Shaping a nanobody against a DUF465 helical surface

A helical surface that mixes charged and nonpolar side chains poses a chemical problem: a binder must cover the oily parts while compensating any polar groups it strips of water. Our example is a DUF465 domain-containing protein from Alphaproteobacteria, and the binder is a 123-residue nanobody. All structures and binding outcomes here are computed predictions, not measurements.

Target sequence: MGFELSPEEIEAFTAELARLREEHRDLDSAIDALERMGAINQIQVQRLKKRKLYLKDRITQIEDALTPDIIA

Starting nanobody: EVQLVESGGRLVRTGGSLRLSCAASGFTHNDYILGWFRQAPGKEREVVAAIIWSSGFSTHASFVKGRFTISRDNAKNTVYLQMNSLKPEDTAVYYCAAADMSSPDKADLKVYWGQGTQVTVSS

Structure prediction before any mutation:
């Protein structure tokens, strides 16, 4: 990833961002449901929470890459 | 009222395969998340896999990595657990559960459980 993104790179990042946001939302809902089903504190749910954090980090990285610097 | 009925549990040899079914009825909307849990004698009930009913998004516990797959068939109102490469430690009662996610208020939380189906894996 450079400072200059081609139109093709912007389109690819935008598609990836949408996919990651959908996965993050779905994972958040699945974790909530599993905890409601009594799986609070299970190692399996904790590992899903770690993946949720990873997705959030990736989302932030791509959002930053797509946000132009604004000097106004 | 939501009702869940598991079937398909039986005795199989190590390395074998089984497909469990969870027939669901009584859904009043699409905002449910279904899960498979298992409980071996003397152990806590533990999550195996979950699926969002409306989207089909699924997740699996790490201990089943690549061996078990949750899926759904919306036309049949059925959730499946395909279990491959079975091991003696997979021996447990397997439960289907559903959480009604339509209300954000935890006081209105509705969780439904099936009666369970026994899976026994012999050496």
């Amino acid at each position: 990833m450079g400072f200059e993104l081609s139109p093709e790179e912007i389109e690819a990042f935008t598609a990836e961002l949408a996919r990651l946001r959908e996965e993050h939302r779905d994972l958040d809902s699945a974790i909530d449901a599993l905890e409601r089903m009594g799986a609070i504190n299970q190692i399996q749910v904790q590992r899903l929470k770690k993946r949720k954090l990873y997705l959030k980090d990736r989302i932030t990285q791509i959002e930053d890459a797509l946000t132009p610097d604004i000097i106004a | 009222e939501v009702q869940l009925v598991e079937s398909g549990g039986r005795l199989v040899r190590t390395g074998g395969s089984l497909r469990l079914s969870c027939a669901a009825s009584g859904f009043t909307h699409n905002d449910y998340i279904l899960g498979w849990f298992r409980q071996a004698p003397g152990k806590e009930r533990e999550v195996v896999a979950a699926i969002i009913w409306s989207s089909g998004f699924s997740t699996h516990a790490s201990f089943v990595k690549g061996r078990f797959t949750i899926s759904r068939d919306n036309a049949k109102n059925t959730v499946y657990l395909q279990m491959n490469s079975l091991k003696p430690e997979d021996t447990a009662v397997y439960y289907c559960a559903a959480a009604d996610m339509s209300s954000p208020d935890k006081a209105d939380l509705k969780v439904y459980w099936g009666q369970g189906t026994q899976v026994t894996v012999s050496s």

Numbering runs sequentially along each chain, without an antibody scheme. Each design makes one replacement in the current lead, the best variant so far.

We begin with K106P in CDR3, the third binding loop. The starting nanobody has no reliable placement on the target, so the lysine has no assignable partners. The replacement loosens the predicted grip. The placement stays uncertain, contacts cannot explain the loss, and K106 is retained.

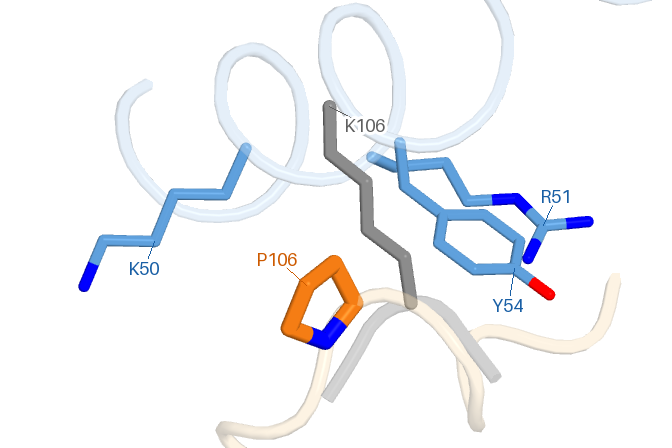
K106P near target K50, R51 and Y54, with the old binder laid onto the new pose, the old side chain gray, the new one orange and target residues blue. These views use one predicted model apiece and draw its polar contacts as dashes; only those that persist from model to model count as bonds in the text.

T59Y changes a CDR2 threonine whose partners are likewise unknown. It leaves predicted affinity about the same. There is still no dependable pose to interpret, and the start remains the current lead.

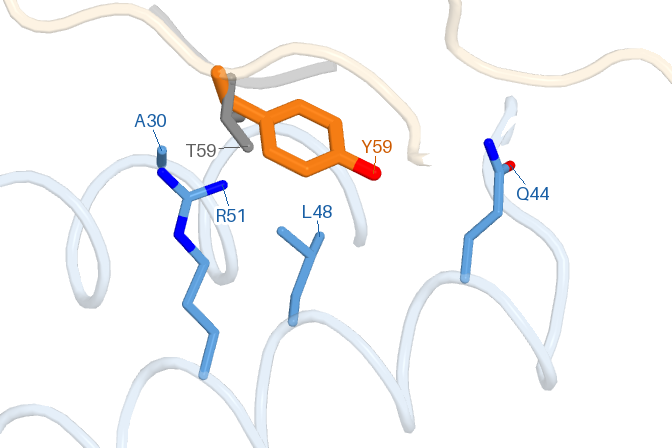
T59Y with target A30, Q44, L48 and R51.

I33L changes a CDR1 isoleucine, also without assignable contacts. Engineered into the current lead, it tightens predicted binding. A definite pose emerges, with L33 against target A30, A33 and L34. Moving the side chain's branch one carbon outward probably suits this nonpolar patch. I33L is carried forward.

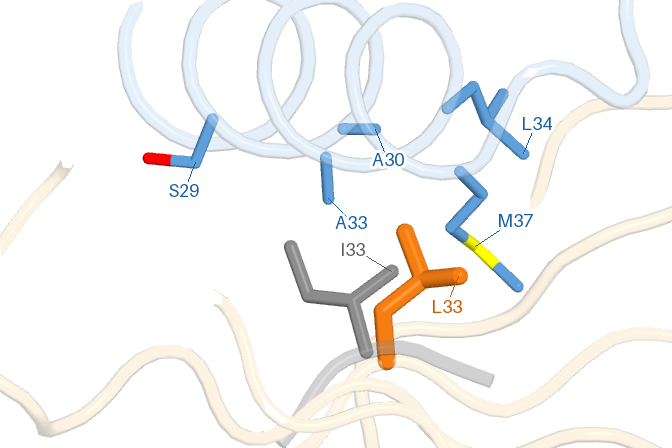
I33L with target S29, A30, A33, L34 and M37.

L109Y replaces a CDR3 leucine that rests on target R36. The computed verdict is beneficial. Tyrosine spans target D32, A33 and R36, with a backbone hydrogen bond to R36, while binder K106 gains a salt bridge to target D32. The ring's broader coverage plausibly outweighs losses elsewhere, such as binder W113 leaving target M37. This design becomes the current lead.

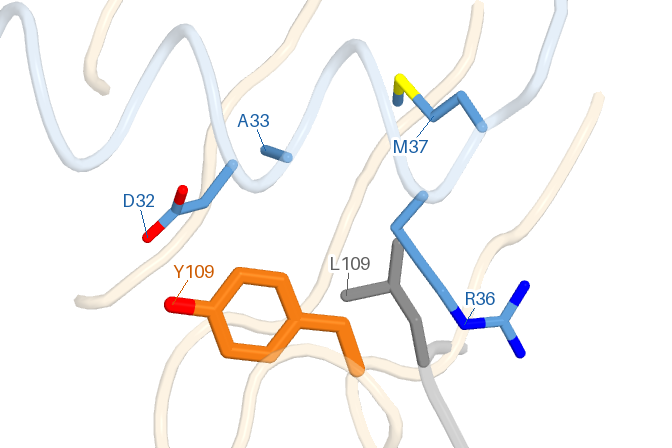
L109Y with target D32, A33, R36 and M37.

A99I enlarges a CDR3 alanine that touches target M37. It makes for a far worse binder in the prediction. The complex no longer has a credible arrangement, suggesting that there is room for a methyl group but not a branched chain. A99 stays.

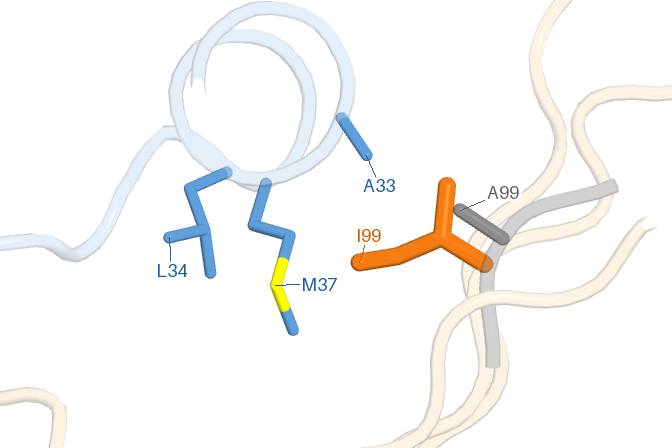
A99I with target A33, L34 and M37.

The binder is next altered by Y109R, removing the ring that covers target D32, A33 and R36. Its modelled grip is greatly loosened. Arginine forms a salt bridge with target D32 but also brings positive charge close to target R36. Repulsion and the missing ring probably cost more than the bridge returns, and tyrosine is kept.

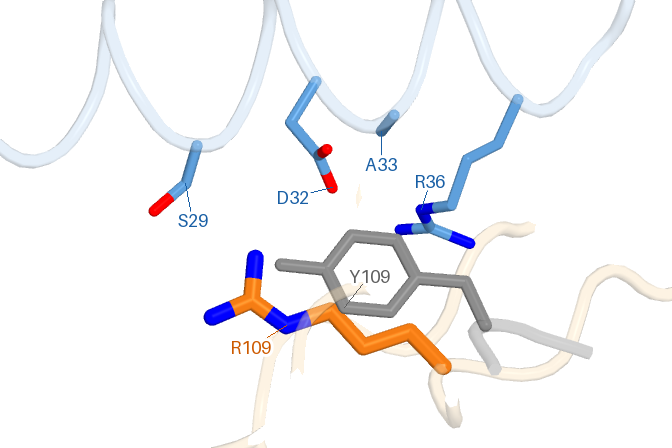
Y109R with target S29, D32, A33 and R36.

Consider A50V, at a CDR2 alanine lying against target L34. It lowers predicted affinity. Although larger, valine only grazes L34, and binder V47 loses its backbone hydrogen bond with target A39. The added bulk may nudge the surfaces out of register. The current lead stands.

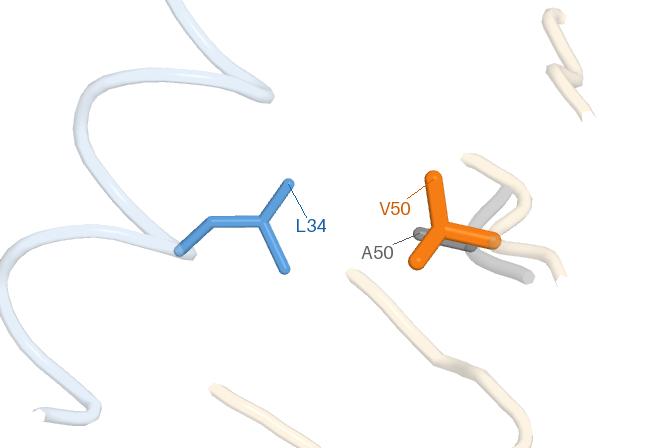
A50V beside target L34.

D31K reverses the charge of a CDR1 residue with no consistent target partner. Built into the current lead, it tightens predicted binding. Lysine forms salt bridges with target E22 and D26, an acidic pair that probably disfavors aspartate. The pose also shifts: binder V47 now meets target Q42 and I43 but gives up its hydrogen bond to A39. D31K joins I33L and L109Y in the current lead.

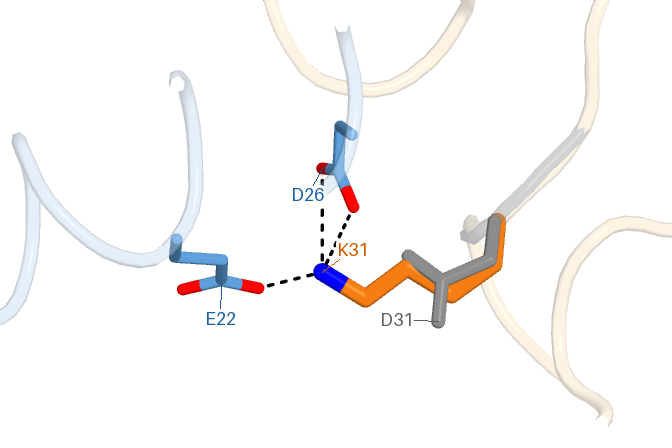
D31K with target E22 and D26, the old binder laid onto the new pose.

Y109W replaces a tyrosine that, in the shifted pose, hydrogen bonds to target S29 and covers S29 and A33. The predicted effect is inconsequential. Tryptophan reaches target S29, D32, A33 and R36 without that bond, so wider coverage may simply offset its loss. Y109 stays.

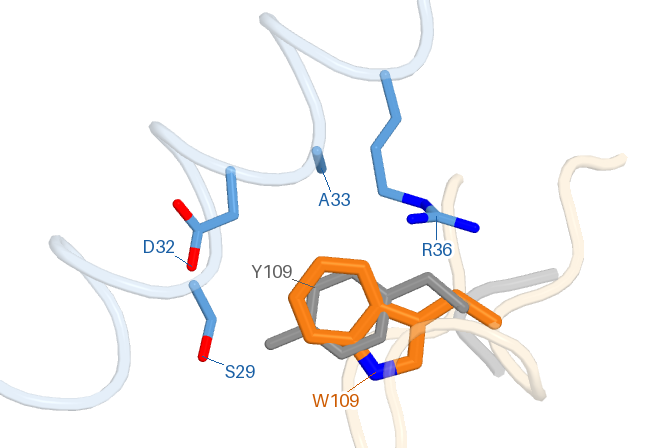
Y109W with target S29, D32, A33 and R36.

T59F changes a threonine now seated against target I43 and L48. It makes for an essentially unchanged binder in the model. Phenylalanine keeps both partners and adds target L34, a reminder that extra contact need not bring a gain. It is not adopted.

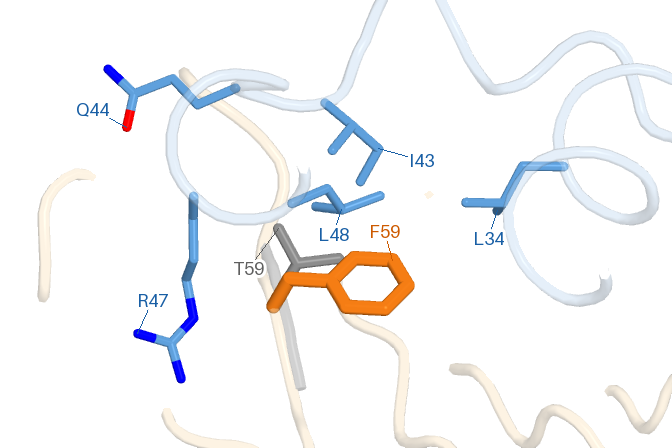
T59F with target L34, I43, Q44, R47 and L48.

The binder is altered by S55N, at a CDR2 serine touching target E23. Its predicted grip stays much as it was. Asparagine only brushes target E23 and D26, which suggests a tolerant position at the rim. Serine remains.

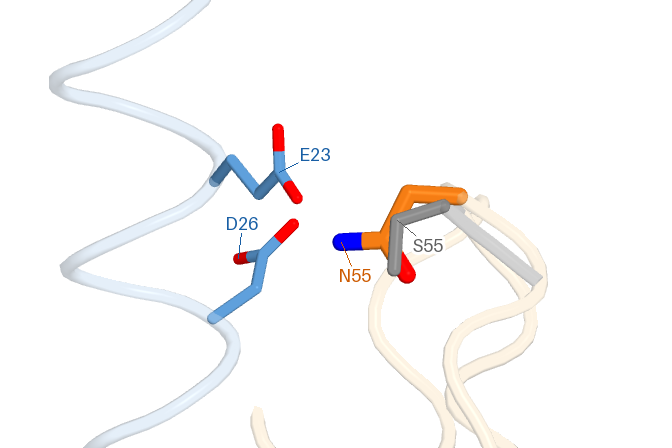
S55N with target E23 and D26.

A50D puts a charge on the alanine that now lightly touches target L34. It sharply lowers predicted affinity. Aspartate hydrogen bonds to target Q44, while binder V47 leaves target Q42 and I43, and binder F57 leaves target R47. As with valine, size may matter, probably compounded by the cost of dehydrating a charge beside a leucine. A50 is kept.

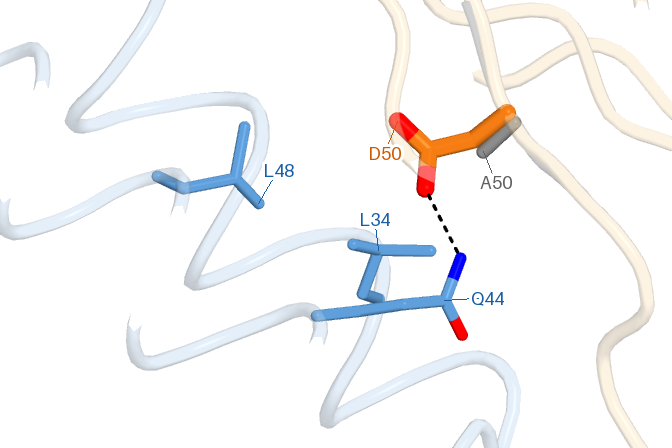
A50D with target L34, Q44 and L48.

Y109D exchanges the ring on target S29 and A33 for a short acid. Introduced into the current lead, it loosens predicted binding. Aspartate scarcely reaches target R36, and binder M101 and W113 lose contact with target A33 and M37, respectively. The ring may therefore support its neighbors too, and it is retained.

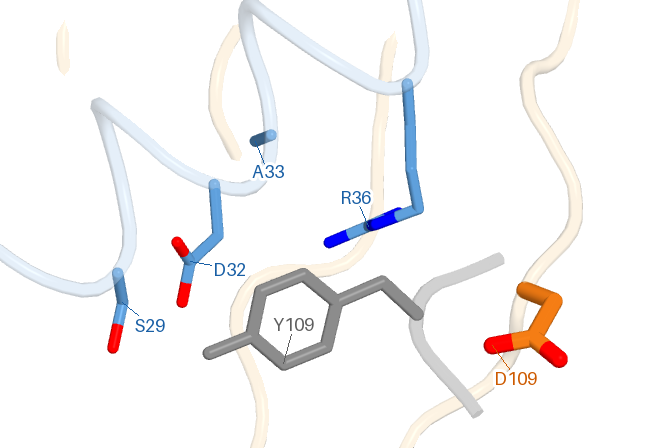
Y109D with target S29, D32, A33 and R36.

T59Y returns, this time replacing a threonine with defined partners, target I43 and L48. The computed verdict is detrimental. Tyrosine hydrogen bonds to target Q44 and R47 but leaves I43, and binder V47 loses its packing against target A39, Q42 and I43. Since phenylalanine is tolerated, the hydroxyl probably drives this rearrangement. The earlier neutral result may reflect the lack of a settled interface to disturb. T59 stays.

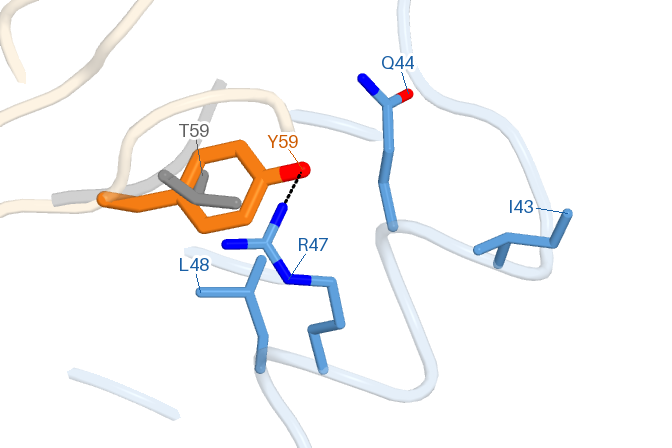
T59Y with target I43, Q44, R47 and L48.

L33F enlarges the CDR1 leucine, which now rests on target L34. It makes for a far worse predicted binder. Phenylalanine touches target A30, A33 and L34, but binder M101 loses target A33, and binder S62 loses its backbone hydrogen bond with target Q42. The rigid ring may wedge the surfaces apart. Leucine is kept.

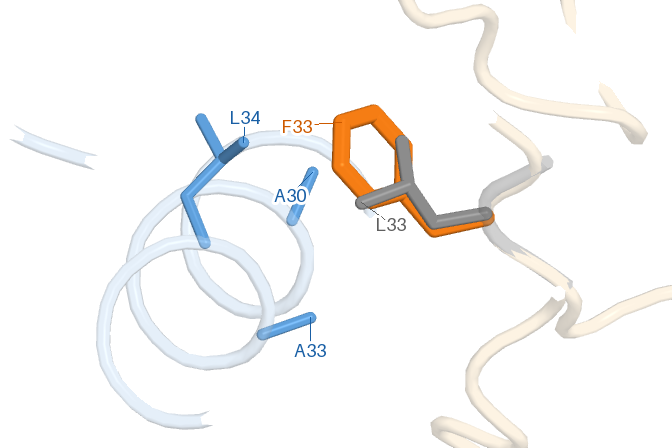
L33F with target A30, A33 and L34.

The binder is altered by M101Q, at a CDR3 methionine lying across target S29, A30 and A33. Its expected grip is loosened. Glutamine hydrogen bonds to the backbone of target D26 but abandons A33, and binder Y109 loses its hold on target S29. A nonpolar chain seems better matched to these alanines, and M101 remains.

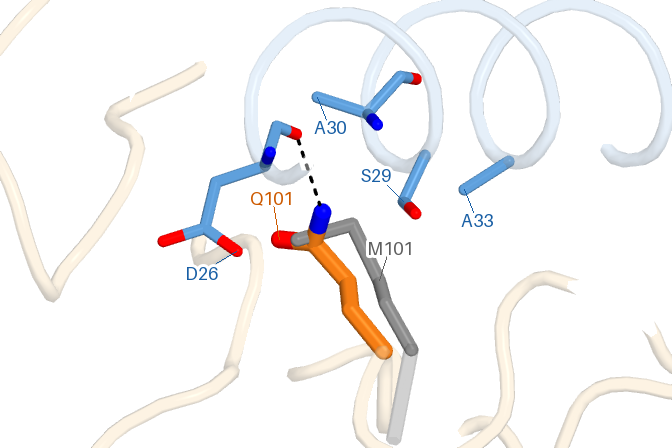
M101Q with target D26, S29, A30 and A33.

S58T adds a methyl group to a CDR2 serine that has a backbone hydrogen bond with target R47. It keeps predicted affinity about level. Threonine only skims R47, and the contacts do not explain why losing the bond costs so little. The current lead is unchanged.

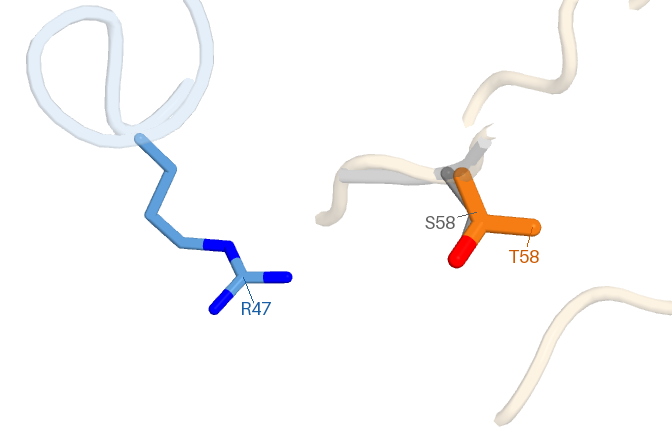
S58T beside target R47.

The best design of the series carries D31K, I33L and L109Y. It ranks far above the start in predicted binding, although confidence in its modelled interface is only moderate.

Final nanobody: EVQLVESGGRLVRTGGSLRLSCAASGFTHNKYLLGWFRQAPGKEREVVAAIIWSSGFSTHASFVKGRFTISRDNAKNTVYLQMNSLKPEDTAVYYCAAADMSSPDKADYKVYWGQGTQVTVSS

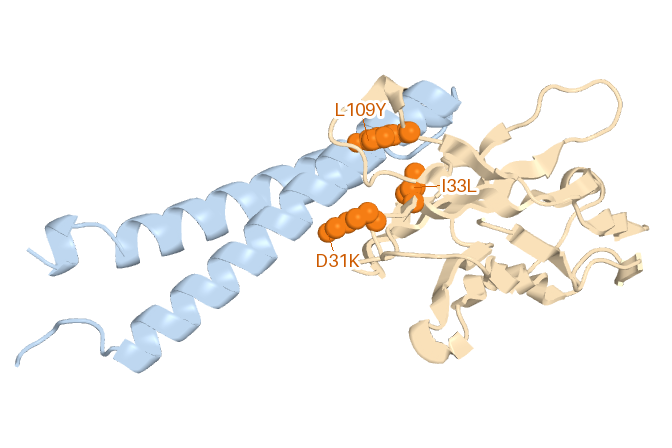
The final complex, with the target pale blue, the binder pale orange and side chains that differ from the start as orange spheres.

What does this target want? The predictions favor closely fitted nonpolar side chains over target A30, A33 and L34: leucine at binder position 33, methionine at 101, and an aromatic ring at 109, either tyrosine or tryptophan. Around them, they favor lysine at binder position 31 for target E22 and D26, and the modelled interface pairs binder K106 with target D32. Binder F37, V111 and W113 cover target M37, binder V47, I52 and F57 extend the packing, and binder H60 and S62 make backbone hydrogen bonds with target Q44 and Q42, though none of these is tested by replacement.

The predictions also favor keeping alanine at binder positions 50 and 99, while tolerating conservative changes at 55 and 58 and phenylalanine at 59. They disfavor isoleucine or phenylalanine at 33, either charge at 109, and new polar groups at 50, 59 or 101 that gain hydrogen bonds at the expense of existing packing.